# Substitutions in a minibinder against a DUF2141 protein

## The starting design

The starting design was a 78-residue minibinder with three helices, set against a DUF2141 domain-containing protein from Thermaurantiacus. All structures and outcomes here are computational predictions, not experimental measurements.

Target sequence: MTPWALGILLAGSALAASAPLRAAEPARTLPRLVEGAPNTRPIVLGDDADACGGDAEGPAVRVEVAGLKERSGYLRAELYPATREDFLKPDRLLEAEGKPFRRAWRAVPPAGPAVLCLKAPQPGQYALAVVHVRERRWKFDVRRDGAGFSNNPRLGLGRPPVERVAFAVGGGVTRQTVVMNYLQGLAFRPLPAPAARWAAIP

Starting binder sequence: SDEEEDERIRRELRRELAALMKELADEALRRAGGDEGRRAAIERQARALFDFLLELENIGVSARSRREFRELFGEPDE

In silico complex, binder last:
Amino acid sequence: MTPWALGILLAGSALAASAPLRAAEPARTLPRLVEGAPNTRPIVLGDDADACGGDAEGPAVRVEVAGLKERSGYLRAELYPATREDFLKPDRLLEAEGKPFRRAWRAVPPAGPAVLCLKAPQPGQYALAVVHVRERRWKFDVRRDGAGFSNNPRLGLGRPPVERVAFAVGGGVTRQTVVMNYLQGLAFRPLPAPAARWAAIP
Amino acid sequence: SDEEEDERIRRELRRELAALMKELADEALRRAGGDEGRRAAIERQARALFDFLLELENIGVSARSRREFRELFGEPDE
């Protein structure tokens, strides 16, 4: 029995242009959030895309994703309470405990800034995680996919401490730039500087 | 239930991750040869990475997130 096997076993780091036609109600045209186009704004439970506009009325986080390995696939961003107990806790448990949590998805745009918007349920301290799934998949694939966190901690040998990823969300729009990390050897690291520098500049 | 599906998904991910970590570690150990110090360091690094990736792969991997993806983008390729 190798230390590997033992450790593993024990562990032992639309509009489709037609969307407005469906409603006989007031003509409030939503952005192309449900069209599935590559450049559509992210769609979440509830419509978060407008929450990052200039006149946002509630707390929100605007996430710019930098350092993408390729311009295909999908981005998933999640806001967690910034405590050791709640950071990266399953969504079902956070919901059952009445804890704030928010998720947003979008397709990676083929060009231009890769941005998502998330409504924060309330002002407070949050931790943000972003995953880049490089194929038409909803699950993370360690060999191919990317991950990043608020404040861009070094991911080296493990989960970033919540203190390194915590940030304050006030009453308006809070901005975060998250640099993606990909598996290289036995560590998750950002890609070499040219792509990361280009994408990371606001 | 969502609870049961979430648990099944997590079990599958753990198995896939364990196989991947064994593959990556075996390759690194082959390159290290018989150097016991280097081999021990590789084993520690891979255990730490495995634990981290378990947490990372659990992020947002749920029946709920799958339904959200499907609603937004259509059926995933798996």

The binder's second helix laid L49, F52, L53 and L56 on a largely nonpolar target surface that included F140, V142, F149, L186 and F188, with the first helix alongside. The third helix set F69 and F73 against target Y74 and W105, and the tail ran past target R136. Salt bridges reached several target side chains, including R92, R103 and R159.

## L53E

Replacing L53 in the second helix with glutamate weakened the modelled interaction. Both side chains lay against target V142 and F188, but glutamate brought a charge to these nonpolar neighbors. The likely cost was stripping water from a carboxylate without giving it a partner. Leucine was retained.

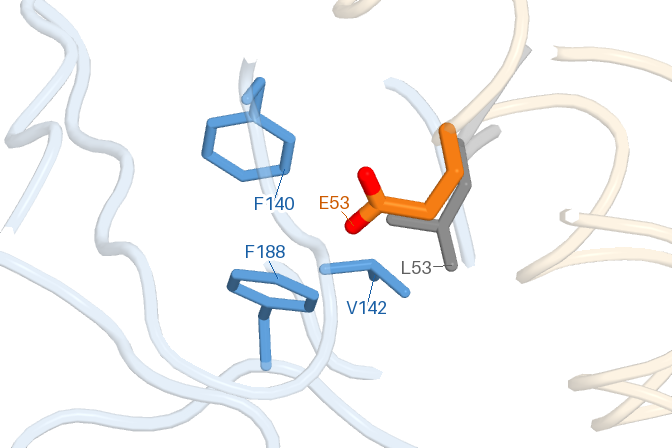
L53E is shown with target F140, V142 and F188, with the old side chain gray, the new one orange and target residues blue. Each close-up shows one of several predicted models, with close polar atoms joined by dashes; the text counts only contacts that most of the models share.

## E78V

E78V, at the end of the binder's tail, left the ranking about the same. Glutamate had formed a salt bridge with target K139, whereas valine rested against target R137. An ion pair at a chain end may be worth little, and the substitution was not kept.

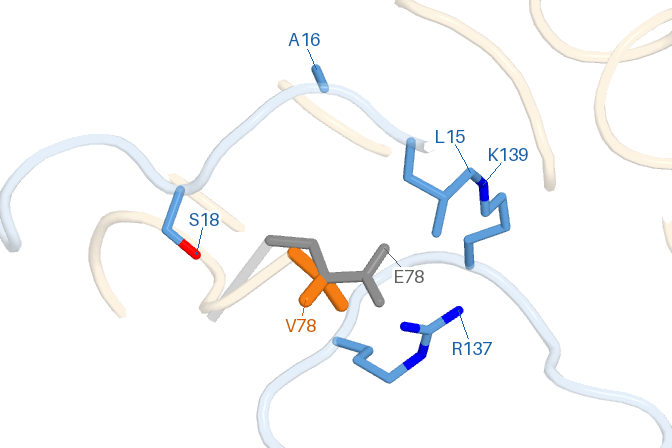
E78V is shown with target L15, A16, S18, R137 and K139.

## R47Y

The calculation was indifferent to R47Y in the second helix. Neither arginine nor tyrosine touched the target consistently, so the aromatic ring apparently had no surface to exploit. Arginine stayed.

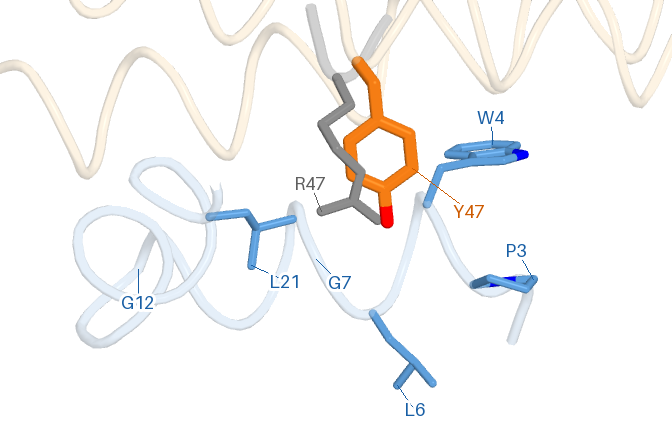
R47Y is shown with target P3, W4, L6, G7, G12 and L21.

## E75Q

Predicted binding hardly changed with the tail substitution E75Q. Both residues made a backbone hydrogen bond to target R136, a link that did not need the side chain's charge. This variant was set aside.

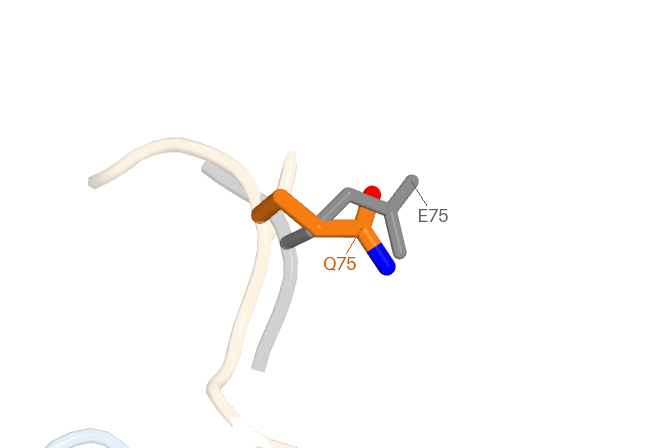
E75Q is shown with no target residue close enough to draw.

## F73I

F73I, in the third helix, ranked level with the starting design. Phenylalanine had touched target Y74, W105 and R106. Isoleucine lay against target Y74 and R136 and preserved the backbone hydrogen bond to R136. The binder shifted, losing tail contacts with target R136 and W138 while binder L72 reached target Y74. A smaller nonpolar residue thus seemed tolerable, but it was not adopted.

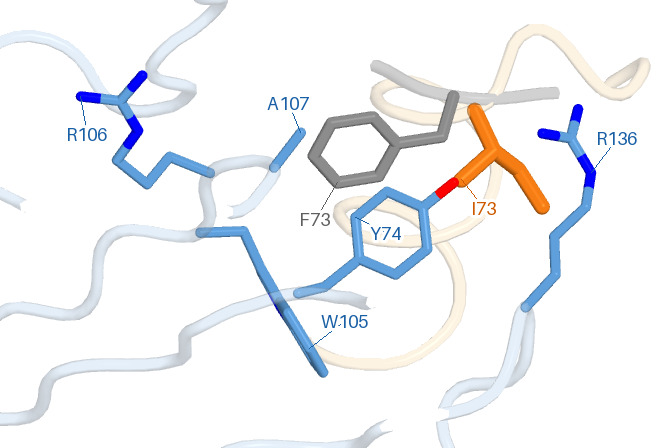
F73I is shown with target Y74, W105, R106, A107 and R136.

## E68Q

Changing E68 in the third helix to glutamine had little effect on the modelled interaction, although the binder moved. The salt bridge with target R103 gave way to hydrogen bonds with target D47 and the R103 backbone, along with packing against target R103 and W105. These contacts may have offset the missing ion pair. Glutamate remained.

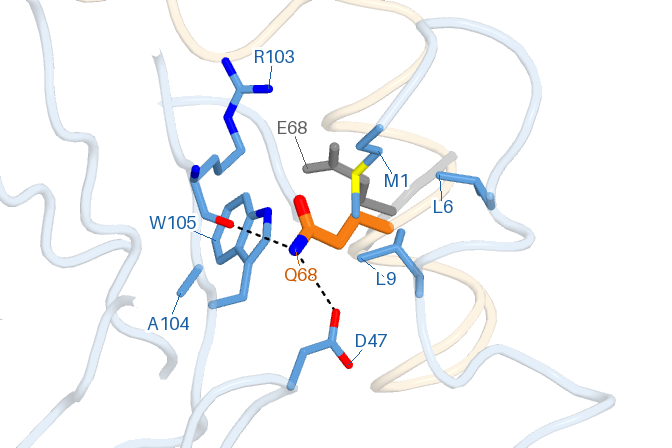
E68Q is shown with target M1, L6, L9, D47, R103, A104 and W105.

## E57N

E57N, in the second helix, was neither favored nor disfavored by the calculation. Glutamate had leaned on target F140, while the shorter, neutral asparagine only grazed target F140 and V142. Any benefit from removing a charge beside the ring may have been cancelled by poorer reach. Asparagine was not kept.

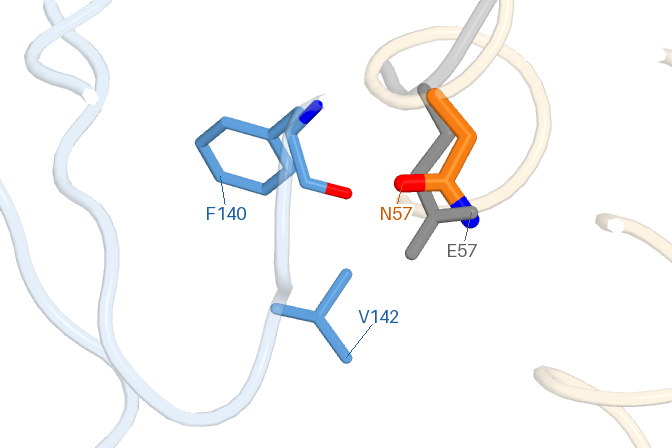
E57N is shown with target F140 and V142.

## E55V

The second-helix variant E55V ranked about the same as the starting design. Glutamate had both packed against target R159 and paired with its charge. Valine lost the salt bridge but touched target L88 as well as R159, plausibly an even trade of electrostatic for nonpolar contact. The starting design still stood.

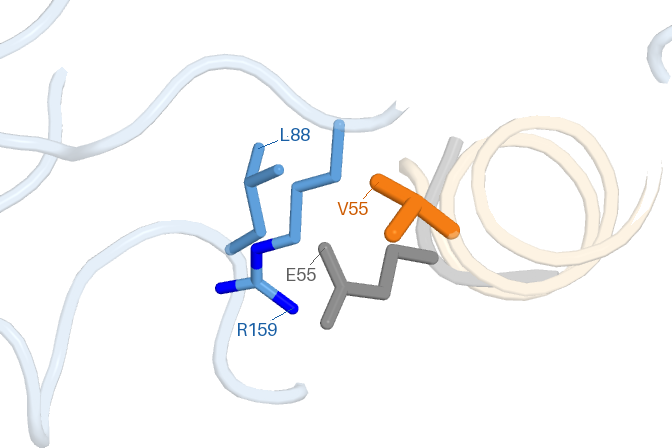
E55V is shown with target L88 and R159.

## E57Q

Glutamine in place of E57 was predicted to boost binding. It packed against target F140 as glutamate had. Elsewhere, binder L17, F52 and L53 gained contacts with target V142, F188 and L183, respectively, while binder E23 lost its salt bridge with target R143.

Since asparagine had brought no gain, neutrality alone was not enough. Glutamine probably suited this nonpolar neighborhood by shedding the charge while preserving the length. This variant became the best design so far.

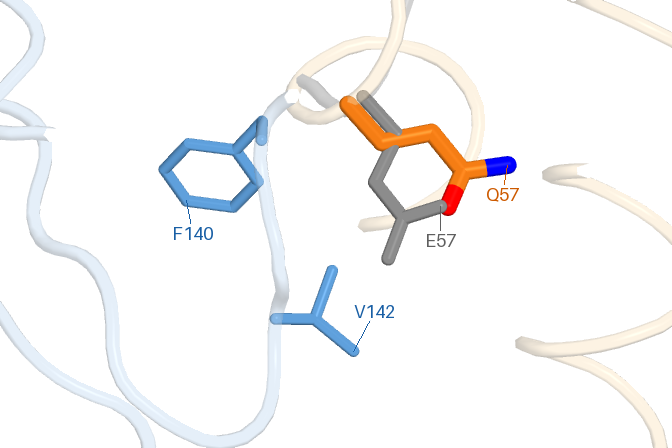
E57Q is shown with target F140 and V142.

## L24I

Added to the Q57 design, L24I in the first helix made no appreciable difference to predicted binding. Leucine had only brushed target L183, G185 and L186, and isoleucine made no lasting contact. Binder Q45 also lost its hydrogen bond to the target L186 backbone. With seemingly little packing at stake, the two isomers fared alike, and leucine stayed.

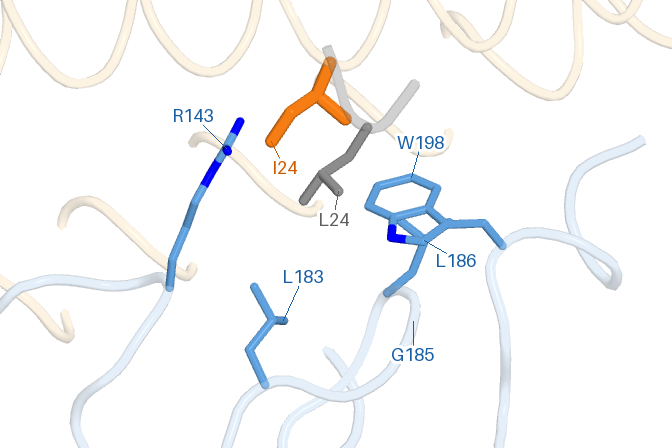
L24I is shown with target R143, L183, G185, L186 and W198.

## F73D

Aspartate at binder position 73 was expected to hurt binding. It formed a hydrogen bond with target Y74 and a salt bridge with target R136, but gave up phenylalanine's packing against target Y74, W105 and R106. The binder shifted, and its tail lost contacts with target R136 and W138.

Isoleucine had lost the same tail contacts without penalty. The likelier cause was therefore a small, charged group replacing nonpolar bulk beside aromatic rings. F73 was retained.

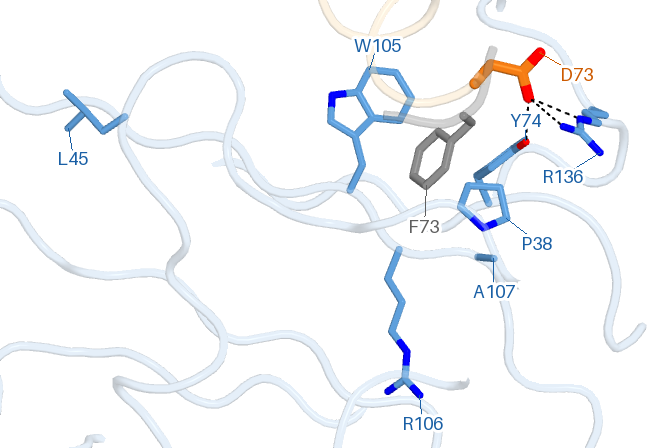
F73D is shown with target P38, L45, Y74, W105, R106, A107 and R136.

## A63S

The modelled interaction grew stronger with A63S, at the start of the third helix. Neither alanine nor serine made steady contact with the target. Elsewhere, binder E3 took over the salt bridge to target R92 from binder D6, and binder L24 settled against target L183 and G185. Binder L53 and L56 lost contact with target L183 and F188, respectively.

These exchanges did not clearly explain the gain. Serine is often well accommodated near the beginning of a helix, so an indirect structural effect was possible. The design carrying Q57 and S63 became the best design so far.

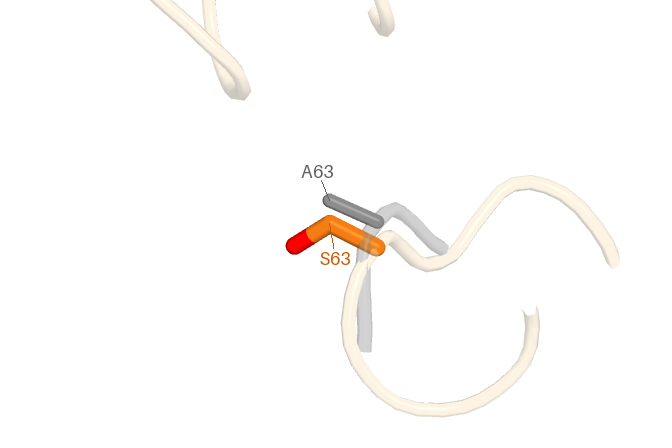
A63S is shown with no target residue close enough to draw.

## E68Q alongside Q57 and S63

In this new background, E68Q again left the ranking essentially unchanged. Glutamate had touched target P42 and formed a salt bridge with target R103. Glutamine instead hydrogen-bonded to the R103 backbone and lay against target R103 and W105. The two arrangements appeared interchangeable, and E68 was kept.

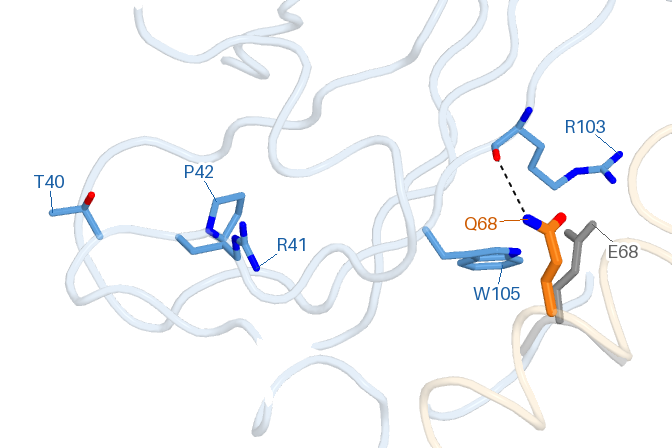
E68Q is shown with target T40, R41, P42, R103 and W105.

## E68D

Shortening the same residue to aspartate was predicted neither to boost nor to diminish binding. Aspartate lost the salt bridge and made only glancing contact with target P42, R103 and W105. Little replaced the ion pair this time, suggesting that it had contributed little to begin with. The substitution was not carried forward.

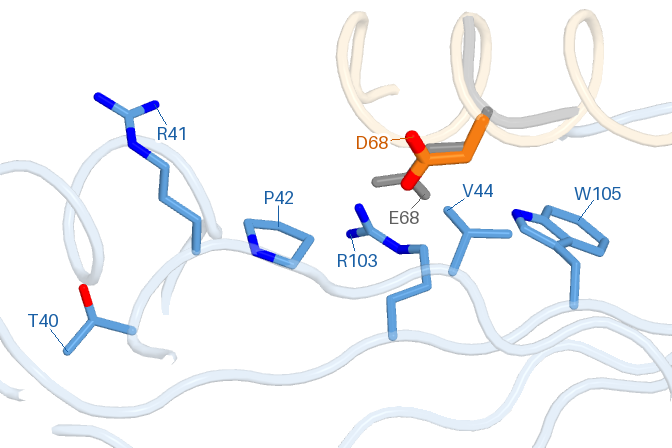
E68D is shown with target T40, R41, P42, V44, R103 and W105.

## L17F

L17F, in the first helix, was strongly disfavored by the calculation. Phenylalanine touched target V142 just as leucine had, but the binder changed position. Binder L24 came away from target G185 and L186, and binder F52 from target P160. New contacts from binder L20 to target V142, and from binder L49 to target L183 and F188, did not compensate. The rigid ring may have been too bulky for this spot, so leucine remained.

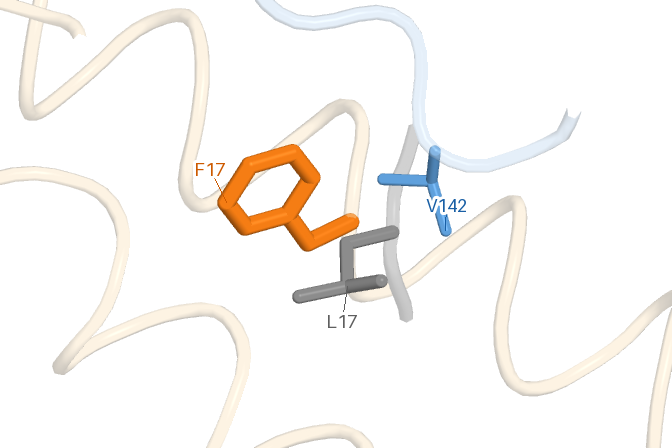
L17F is shown with target V142.

## V61L

V61L, in the loop between the second and third helices, ranked lower than the best design so far. Valine had scarcely reached target W138, whereas leucine packed against target W138 and K139. The binder shifted and gained some second-helix contacts, but binder L24 lost target L183 and G185, and binder A46 lost target L186. The larger side chain may have won local contact at the expense of the overall fit, and it was rejected.

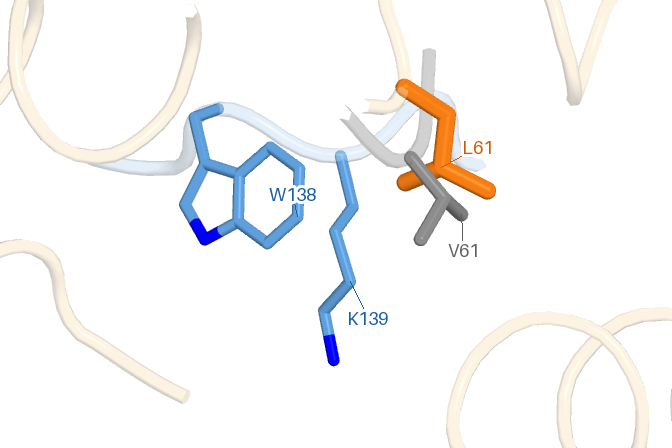
V61L is shown with target W138 and K139, with the old binder laid onto the new pose.

## The final design

The best design overall carried E57Q and A63S. It ranked far higher than the starting design, and its interface was predicted with confidence.

Final binder sequence: SDEEEDERIRRELRRELAALMKELADEALRRAGGDEGRRAAIERQARALFDFLLELQNIGVSSRSRREFRELFGEPDE

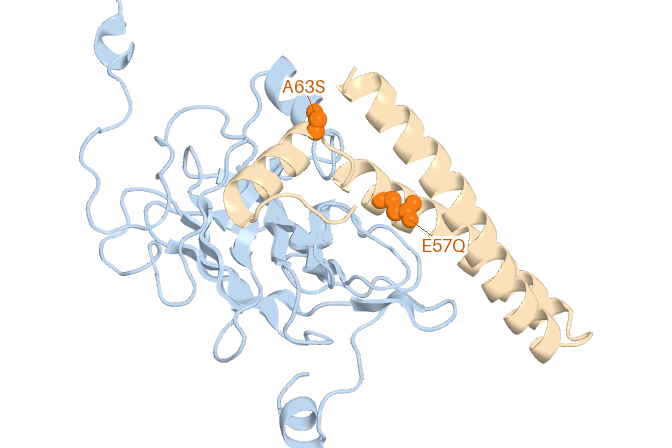
The whole final complex is shown with the target pale blue, the binder pale orange and the side chains that differ from the start as orange spheres.

## What this target wants from a binder

The predictions favored nonpolar side chains on two target surfaces. Binder F52, L53 and L56, flanked by L17, L24 and L49, covered the surface around target F140, V142, F149, L186 and F188. Binder F69, L72 and F73 covered the aromatic region around target Y74, W105 and W138. Several of these positions were never varied, so their importance was inferred from contacts alone. Among those tested, position 53 preferred leucine to glutamate, and position 73 accepted phenylalanine or isoleucine.

At the margins, the calculation favored a long, neutral glutamine at binder position 57 and serine at 63, although neither held a steady target contact in the final model. The salt bridges from binder positions 55, 68 and 78 could each be given up with little predicted cost. The changes to avoid were acidic residues at binder positions 53 and 73, and extra bulk at 17 and 61, where larger side chains displaced the binder and weakened the modelled interaction.